# Nanobody mutations against a DUF6883 domain-containing protein

The target is a DUF6883 domain-containing protein from Chloroflexota, possibly a single domain of it: MRIIGEVVIPPDKLSRYLLVWRPKSDKSQFLAQAGFTTQNTTDLDRALRRLVIENDAIPDRRDEYGQFVQIEGLLTGPSATLHVVIVWIRPANDARFRFVTLKPAR

The starting nanobody, numbered sequentially along its chain, is: QVQLQESGGGLVQAGGSLRLSCTVSGRIGDDEITGWFRQAAGKGREFVAAMIWFDGETYHTDSVKGRFTISKDSAKNTMYLQMNSLKPEDTAVYYCAHGDLDSWAFGKYDDLNWGQGTQVTVSS

Co-folded model of the target and the binder:
């Protein structure tokens, strides 16, 4: 299915989670390969929203948290393009899908 | 390996309140989530409520929304479930669960850490 309408991308997920180095499950070194840093978080926000528009959302599971979908696609940054899988959730009482996390695609 | 210490269960009349506690041993990462599941006799385990430690983002199942409130005390590594307006259908064993965001997000529930469970019984 295609997600229609606005998605929710919490700014702190970008500036304090995805782009900050962590000793476990680090996303920041992967994202840095495409030029995403804490200095251009708006570039990452735009790239994520474009990926949603350009790709189908695949239902993953529905459980008591809500509906989970995955979107696999190309995340284009200032210096390169990454192939990613992104998890989104629509909570049971919200119409909007919310960004959860991402990982490299194979 | 993370250890979970649960407390706060018991017997209460319908309309009453209980507060559950779940203390997480060791260091909690910003990208970790803690919450409660419950299992009534003869039923599967179902989600109740959870909170992401990093930003306090919360989720509740619809049947408890407005009645249960999840909160945290980061200094004590403890998460609380305040259960108000309890109903007989809330009777179950309540399990605390804790793990990283990727495990939860990609559906790897076996990779979560689970508490021992605490009985909550709501009499009519």
């Amino acid at each position: 299915m295609r997600i229609i309408g606005e998605v929710v991308i919490p700014p702190d997920k970008l500036s304090r989670y995805l782009l900050v180095w962590r000793p476990k499950s680090d996303k920041s070194q992967f994202l840095a390969q495409a030029g995403f840093t804490t200095q251009n978080t708006t570039d990452l926000d735009r790239a994520l929203r474009r990926l949603v528009i350009e790709n189908d959302a695949i239902p993953d599971r529905r459980d008591e948290y809500g509906q989970f979908v995955q979107i696999e696609g190309l995340l284009t940054g200032p210096s390169a393009t990454l192939h990613v899988v992104i998890v989104w959730i629509r909570p049971a009482n919200d119409a909007r899908f919310r960004f959860v996390t991402l990982k490299p695609a194979r | 390996q993370v250890q979970l210490q649960e407390s706060g269960g018991g017997l209460v009349q319908a309309g009453g309140s209980l507060r559950l506690s779940c203390t997480v041993s060791g260091r909690i990462g910003d990208d970790e989530i803690t919450g409660w599941f419950r299992q009534a006799a003869g039923k599967g385990r179902e989600f109740v409520a959870a909170m992401i430690w990093f930003d306090g983002e919360t989720y509740h199942t619809d049947s408890v929304k407005g009645r249960f409130t999840i909160s945290k005390d980061s200094a004590k590594n403890t998460m609380y479930l305040q259960m108000n307006s309890l109903k007989p259908e809330d009777t179950a064993v309540y399990y605390c669960a804790h793990g990283d965001l990727d495990s939860w997000a990609f559906g790897k529930y076996d990779d979560l850490n689970w508490g021992q469970g605490t009985q909550v019984t709501v009499s009519s």

Every structure and binding outcome here is a computed prediction, and nothing has been measured.

## 1. D30N/Y109R

Going by the prediction, would I regret ordering D30N/Y109R?

Probably, as predicted binding is far worse than for the starting design, which is the template (the best design so far). In the binder's CDR3, Tyr109 hydrogen-bonds to target Arg61, whereas Arg109 finds no steady partner. In CDR1, residue 30 goes from grazing target Arg22 to grazing target Arg16, and binder Asp31 gains a salt bridge to Arg22. The lost hydrogen bond may matter here, but neither mutation is tested alone.

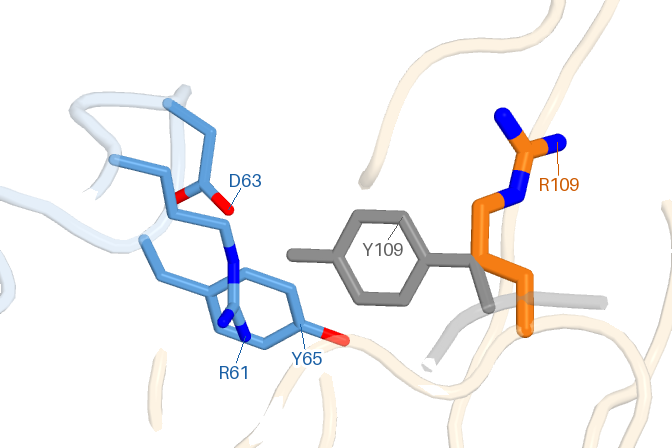
Y109R near target Arg61, Asp63 and Tyr65, with the old side chain gray, the new one orange and target residues blue. Dashes in these pictures mark polar contacts in a single prediction; some don't hold up in repeat predictions, and the text doesn't count them.

## 2. D30Y

Does D30Y do anything at all to modelled binding?

Yes, it weakens it greatly, and the template stays. Binder Asp30 only brushes target Arg22, and with Tyr30 the binder cannot be placed reliably. A bulky ring may suit this part of CDR1 poorly, though so faint a contact does not explain so large a loss.

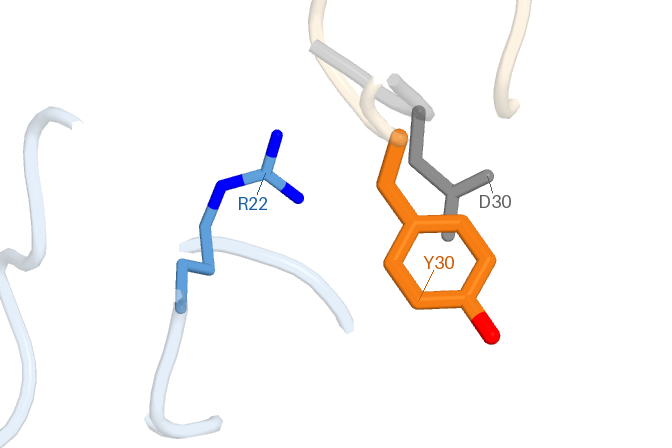
D30Y beside target Arg22.

## 3. A50S/E57D

Is A50S/E57D a gain, a loss or neutral for predicted binding?

A loss, so it is dropped. In CDR2, binder residue 50 has no steady contact either way. The shorter Asp57 keeps Glu57's salt bridge to target Arg98 and adds one to target Lys13. However, binder Trp104 and Tyr109 lose their hydrogen bonds to target Arg61, which may outweigh the new charge pair.

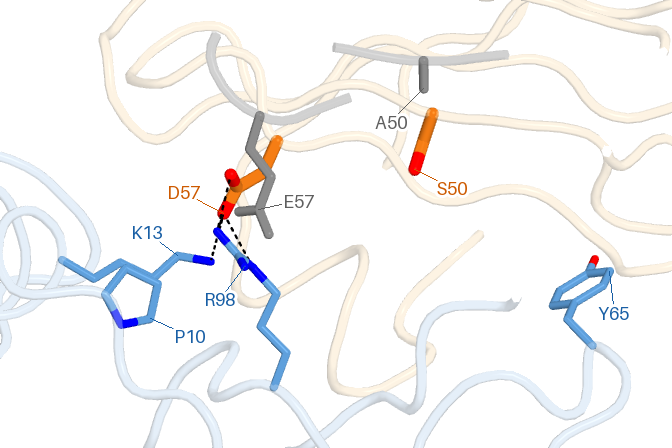
E57D and A50S with target Pro10, Lys13, Tyr65 and Arg98.

## 4. D30M/F106L

How does predicted affinity change with D30M/F106L?

It falls sharply, and the template is retained. Binder Phe106 lies against target Val85, Val87, Thr101 and Lys103, while binder Asp30 skims target Arg22. The mutant has no dependable bound arrangement. Leucine may cover that patch less well than a flat ring, but Met30 could also be responsible.

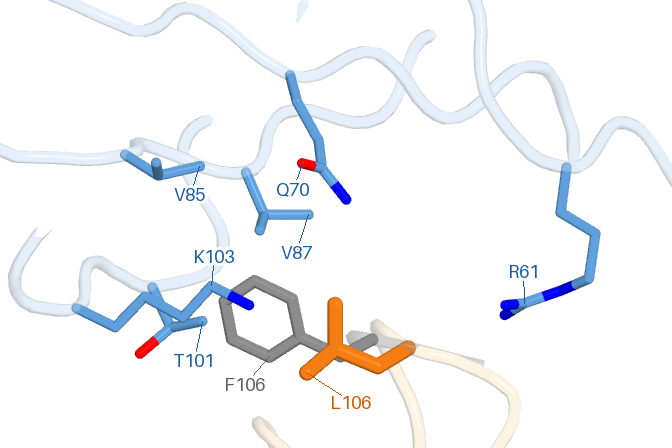
F106L among target Val85, Val87, Thr101 and Lys103.

## 5. A50S/F54L/G107E

Might A50S/F54L/G107E make this a weaker binder in the prediction?

Yes, it is predicted to be weaker and is set aside. Binder Ser50 makes no steady contact, and Leu54 keeps Phe54's contact with target Arg16 while adding target Asp12. Where binder Gly107 hardly reaches target Arg61, Glu107 forms a salt bridge with it, but also approaches the like-charged target Asp60. That repulsion may offset the gains, which include binder Thr61 touching target Glu64 and binder Asp100 hydrogen-bonding to target Ser25.

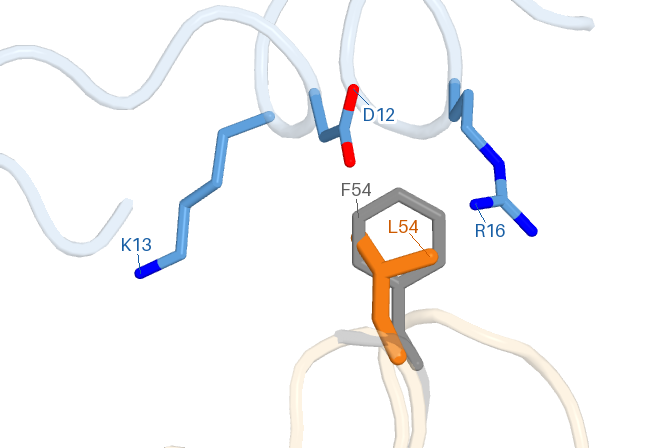
F54L beside target Asp12, Lys13 and Arg16.

## 6. D31F/D102W/W104R

Is D31F/D102W/W104R expected to compromise recognition of the target?

Yes, severely, so the template stands. Binder Asp31 rests on target Tyr17, and binder Asp102 forms a salt bridge with target Lys27 and a hydrogen bond with target Thr101. Binder Trp104 lies against target Phe68 and has a backbone hydrogen bond with target Arg61. The mutant cannot be positioned with confidence. Replacing acids with large rings and a ring with a charge plausibly spoils the chemical match, though no single mutation can be blamed.

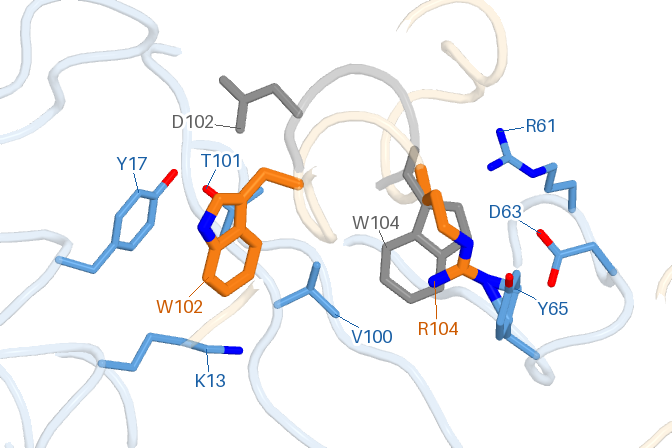
D102W and W104R with target Tyr17, Arg61, Tyr65, Val100 and Thr101.

## 7. F54W/Y109K

On predicted binding alone, is F54W/Y109K an order I would regret?

Probably, since it fares far worse and is not kept. Binder Trp54 touches target Asp12 in place of Arg16. Binder Lys109 has no lasting contact, so the tyrosine's hydrogen bond to target Arg61 goes, as does binder Ala105's backbone bond to that arginine. Binder Phe106 does pick up target Leu102. Either the bulk at 54 or the looser hold on Arg61 could account for the loss.

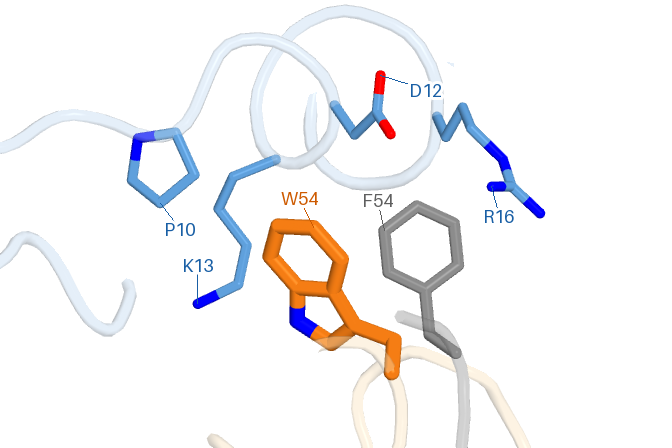
F54W near target Pro10, Asp12, Lys13 and Arg16.

## 8. L101Y/F106L

Does L101Y/F106L have any effect on computed binding?

Yes, it weakens it greatly, leaving the template unchanged. Binder Leu101 sits against target Tyr17 and Val100, and binder Phe106 covers the strand surface around target Val87. No reliable placement emerges for the mutant. Both mutants containing F106L fare badly, which suggests that the ring matters, although each carries another mutation.

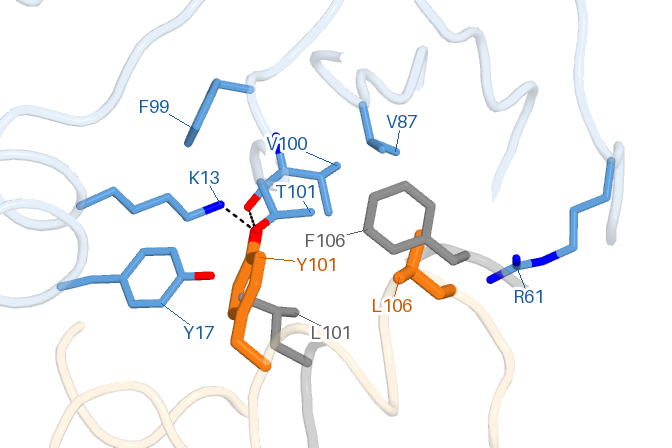
L101Y and F106L with target Tyr17, Val87, Val100 and Thr101.

## 9. D30N/F54V/D110S

Does D30N/F54V/D110S count as a predicted gain, a loss or neither?

A gain, and this mutant becomes the template. Binder Phe54 leans only on target Arg16, whereas Val54 nestles among target Asp12, Lys13, Arg16 and Tyr17 and makes a backbone hydrogen bond with Arg16. Binder Asn30 trades a glancing touch on target Arg22 for a hydrogen bond to the Arg16 backbone. Binder residue 110 stays out of steady contact.

Binder Asp31 also gains a salt bridge to target Arg22, while binder Ile52 and Asp55 reach target Lys13 and Pro10, respectively. The compact valine may let the loops settle closer to this helix, though the mutations are not separated here.

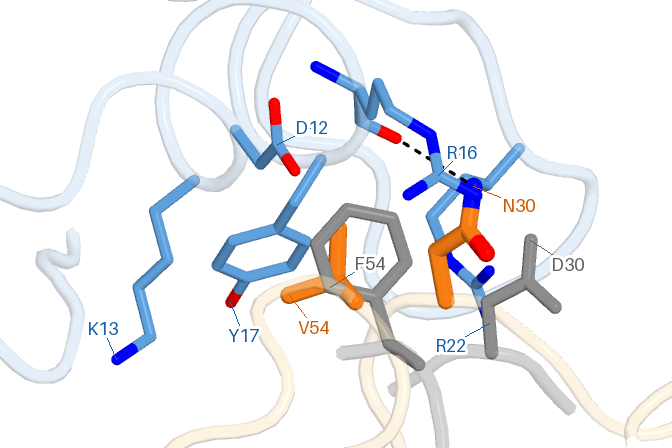
F54V and D30N with target Asp12, Lys13, Arg16, Tyr17 and Arg22.

## 10. L112Y

What happens to predicted affinity with L112Y?

It rises, and L112Y is carried forward. Neither Leu112 nor Tyr112 in the binder's CDR3 contacts the target steadily in this comparison. Binder Lys65 loses touch with target Asn93, and binder Leu101 with target Val100. The contacts do not explain the improvement.

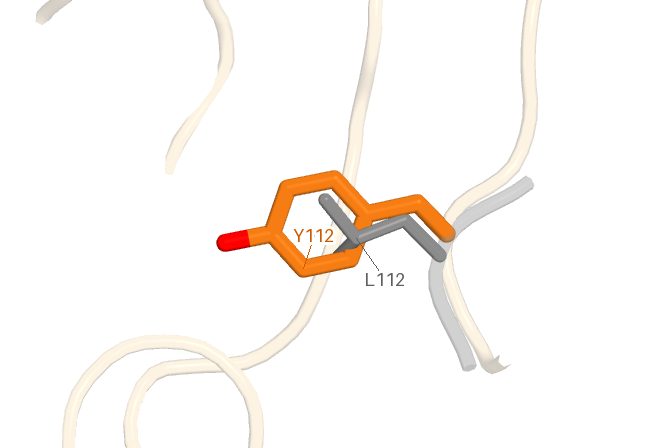
L112Y, with no target residue close enough to be drawn.

## 11. E32Y/Y109R

Could you tell me whether E32Y/Y109R is predicted to give a weaker binder?

It is predicted to be stronger, in fact, and both mutations join the template. Binder residue 32 has no steady contact before or after. Binder Tyr109, by now hydrogen-bonded to target Arg61 and Asp63, gives way to an arginine that forms a salt bridge with target Glu64. A positive charge suits this acidic stretch. Arg109 lacks a partner in mutant 1, so its value seems to depend on the rest of the binder, and Tyr32 may also contribute.

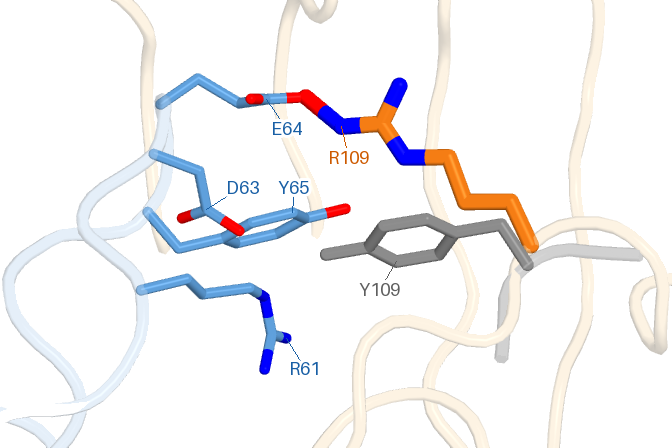
Y109R with target Arg61, Asp63, Glu64 and Tyr65.

## 12. L101A/R109K

Does L101A/R109K compromise modelled recognition of the target?

No, it stays about the same, and the template is kept. Binder Ala101 still touches target Tyr17, and binder Lys109 preserves the salt bridge to target Glu64, suggesting some latitude at both positions.

In the binder's CDR1, Gly29 and Asp31 gain backbone hydrogen bonds with target Arg22, and Tyr32 bonds to target Lys13. Meanwhile Asn30 loses its bond to the backbone of target Arg16, and Asp31 its packing against target Tyr17 and Arg22. These shifts may roughly cancel.

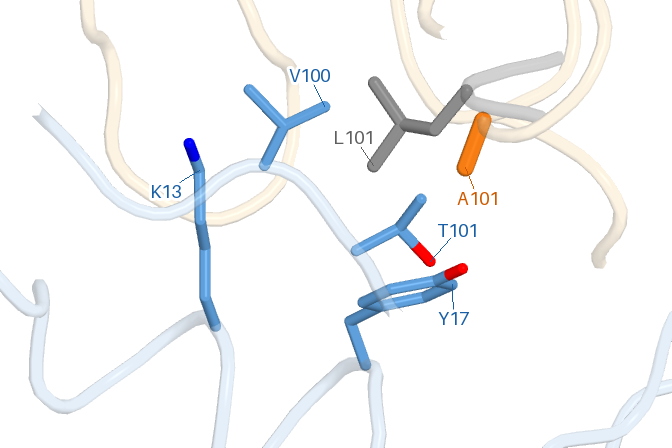
L101A near target Lys13, Tyr17, Val100 and Thr101.

## 13. N30D/Y59W/W104Y

Would the prediction make me regret ordering N30D/Y59W/W104Y?

Probably, because expected binding is far worse, and the mutant is dropped. Binder Asp30 replaces Asn30's hydrogen bonds and packing at target Arg16 with a salt bridge. Binder Trp59 keeps target Tyr65 but loses Pro91. Binder Tyr104 retains the backbone bond to target Arg61 and adds a hydrogen bond to Asp63, but of the tryptophan's packing partners it keeps target Phe68 and Val100 and gives up Tyr65 and Ile89. The new polar contacts apparently cannot repay the lost packing.

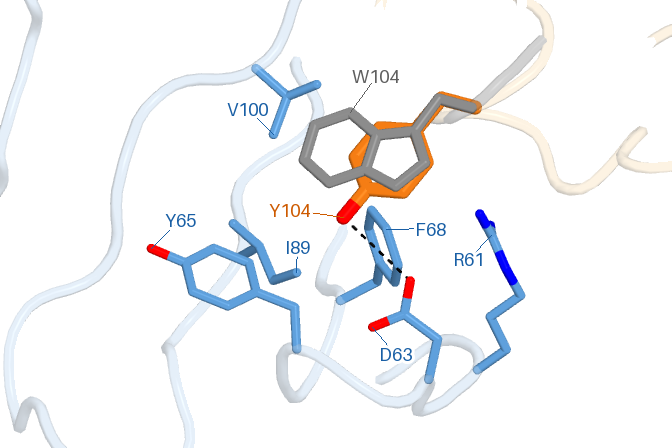
W104Y among target Arg61, Asp63, Tyr65, Phe68, Ile89 and Val100.

## 14. D55V/Y59H

Does D55V/Y59H alter predicted binding at all?

Yes, it weakens it greatly, so the template remains. Binder Asp55 rests on target Pro10 and pairs with the charge of target Lys13. Val55 touches target Asp12 and Lys13 but cannot form a salt bridge. Binder His59 holds target Tyr65 and loses Pro91.

Binder Asn30's bond to the backbone of target Arg16 and binder Asp31's salt bridge to target Arg22 also disappear. New contacts, such as binder Ile33 against target Tyr65, seem insufficient to compensate.

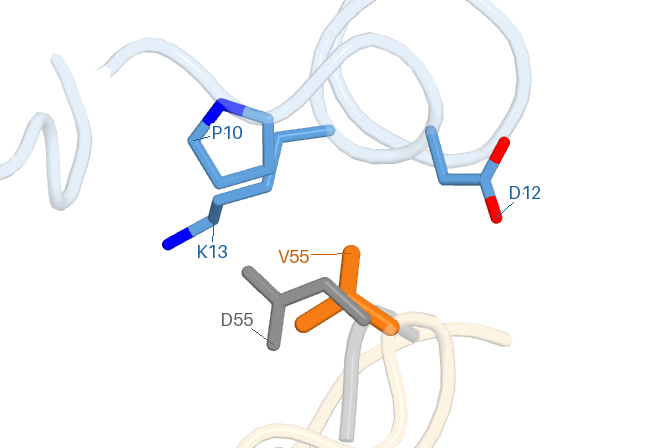
D55V beside target Pro10, Asp12 and Lys13.

## 15. I52T/W104F

For computed binding, is I52T/W104F a gain, a loss or neutral?

Roughly neutral, and it is not adopted. Binder Thr52 loses Ile52's contact with target Lys13, and binder Ala50 parts from target Tyr65. Binder Phe104 gives up target Ile89 but keeps Tyr65, Phe68, Val100 and the backbone bond with Arg61. A nonpolar ring therefore seems able to do most of the tryptophan's work.

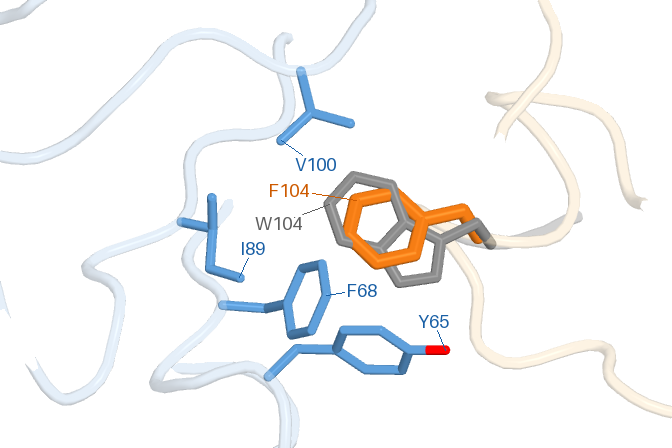
W104F among target Tyr65, Phe68, Ile89 and Val100.

## 16. V54F

How does predicted affinity respond to V54F?

It falls steeply, so Val54 stays. Binder Phe54 still touches target Asp12 and Lys13, but loses both the packing and the backbone hydrogen bond with target Arg16. Binder Asp55 also comes away from target Pro10. This lone reversal isolates the value of valine, and suggests that the ring is too large to let CDR2 sit snugly against the helix.

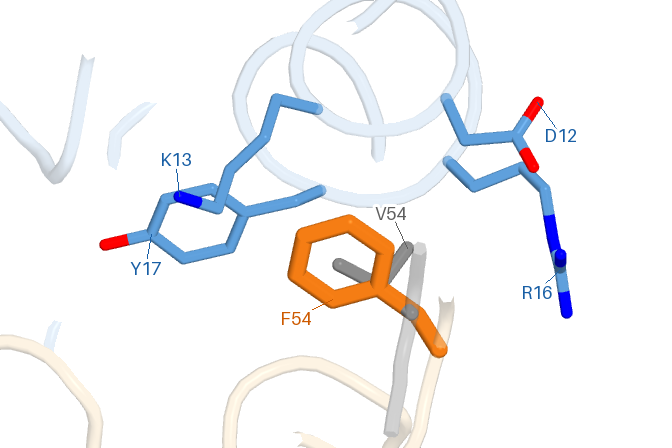
V54F with target Asp12, Lys13, Arg16 and Tyr17.

## 17. Y59L/D102E

Might Y59L/D102E leave the nanobody a weaker binder, as modelled?

Yes, it is modelled as weaker and is not kept. Binder Leu59 maintains the contacts with target Tyr65 and Pro91, and binder Glu57 gains target Pro10. Binder Glu102 keeps the salt bridge to target Lys27, but its hydrogen bond moves from target Thr101 to Ser25. The longer acid may fit less well, or the ring at 59 may be missed.

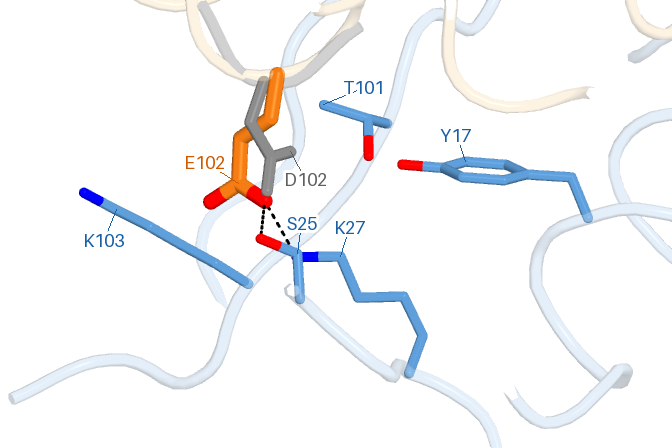
D102E near target Ser25, Lys27 and Thr101.

## 18. I28V/G99V

Is recognition of the target predicted to suffer with I28V/G99V?

No, it is predicted to improve, and this mutant becomes the template. Neither binder position, 28 in CDR1 or 99 in CDR3, touches the target steadily before or after. Elsewhere, binder Val54 gains target Tyr17, binder Glu57 gains target Pro10, and binder Thr58 forms a backbone hydrogen bond with target Arg98, while binder Ala50 loses target Tyr65. The mutations may act indirectly through loop shape, and their separate shares are unknown.

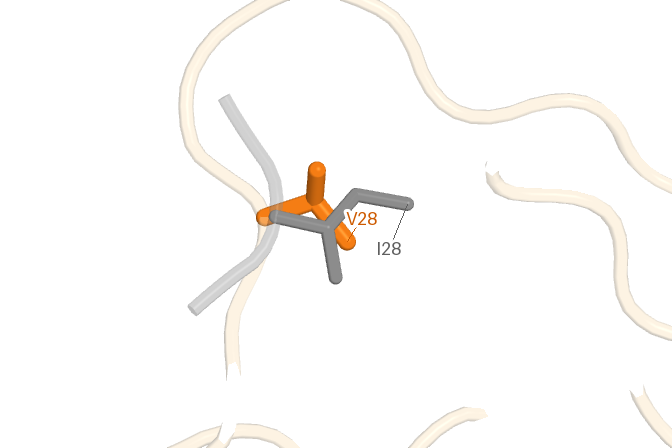
I28V, with no target residue near enough to be shown.

## The best design

Mutant 18 is the best overall, carrying I28V/D30N/E32Y/F54V/G99V/Y109R/D110S/L112Y. Its interface is modelled with confidence, and it is predicted to bind far better than the starting nanobody.

Its sequence is: QVQLQESGGGLVQAGGSLRLSCTVSGRVGNDYITGWFRQAAGKGREFVAAMIWVDGETYHTDSVKGRFTISKDSAKNTMYLQMNSLKPEDTAVYYCAHVDLDSWAFGKRSDYNWGQGTQVTVSS

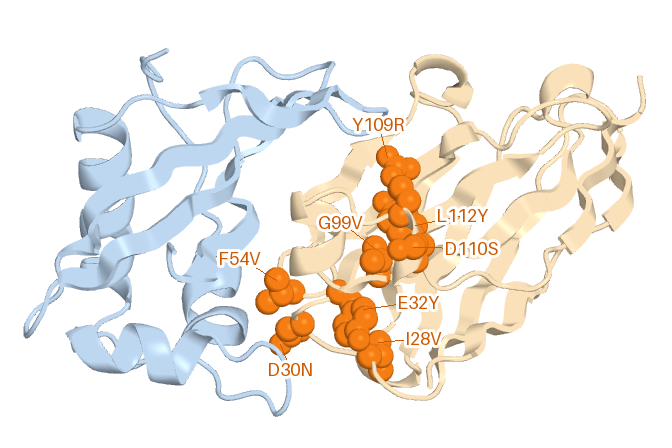
The whole final complex, with the target pale blue, the binder pale orange and side chains that differ from the start as orange spheres.

## What this target wants from a binder

Along the target's helical stretch from Asp12 to Tyr17, the predictions favor a compact valine at binder position 54, the best-isolated preference among the contacting residues, together with a hydrogen-bonding asparagine at 30. Acidic binder residues meet the target's positive charges: Asp31 pairs with target Arg22, Asp55 with Lys13, Glu57 with Arg98 and Asp102 with Lys27.

Across the target's strands and its Tyr65 loop, the favored designs use aromatic side chains. Binder position 104 takes tryptophan or phenylalanine against target Tyr65, Phe68 and Val100. Binder Phe106 covers target Val87 and Lys103, and binder Tyr59 spans target Tyr65, Ile89 and Pro91. Backbone hydrogen bonds tie binder residues 104 and 105 to target Arg61. Arginine or lysine suits binder position 109 when it reaches target Glu64, and in the final design binder Tyr112 hydrogen-bonds to target Tyr65.

The predictions argue against large rings at binder positions 30 and 54. Less directly, because the mutations come in combination, they disfavor removing the acid at 55 or 102, changing its length at 57 or 102, replacing Tyr59 or Phe106, putting tyrosine or arginine at 104, placing an acid beside target Asp60, and leaving a positive charge at 109 without a partner.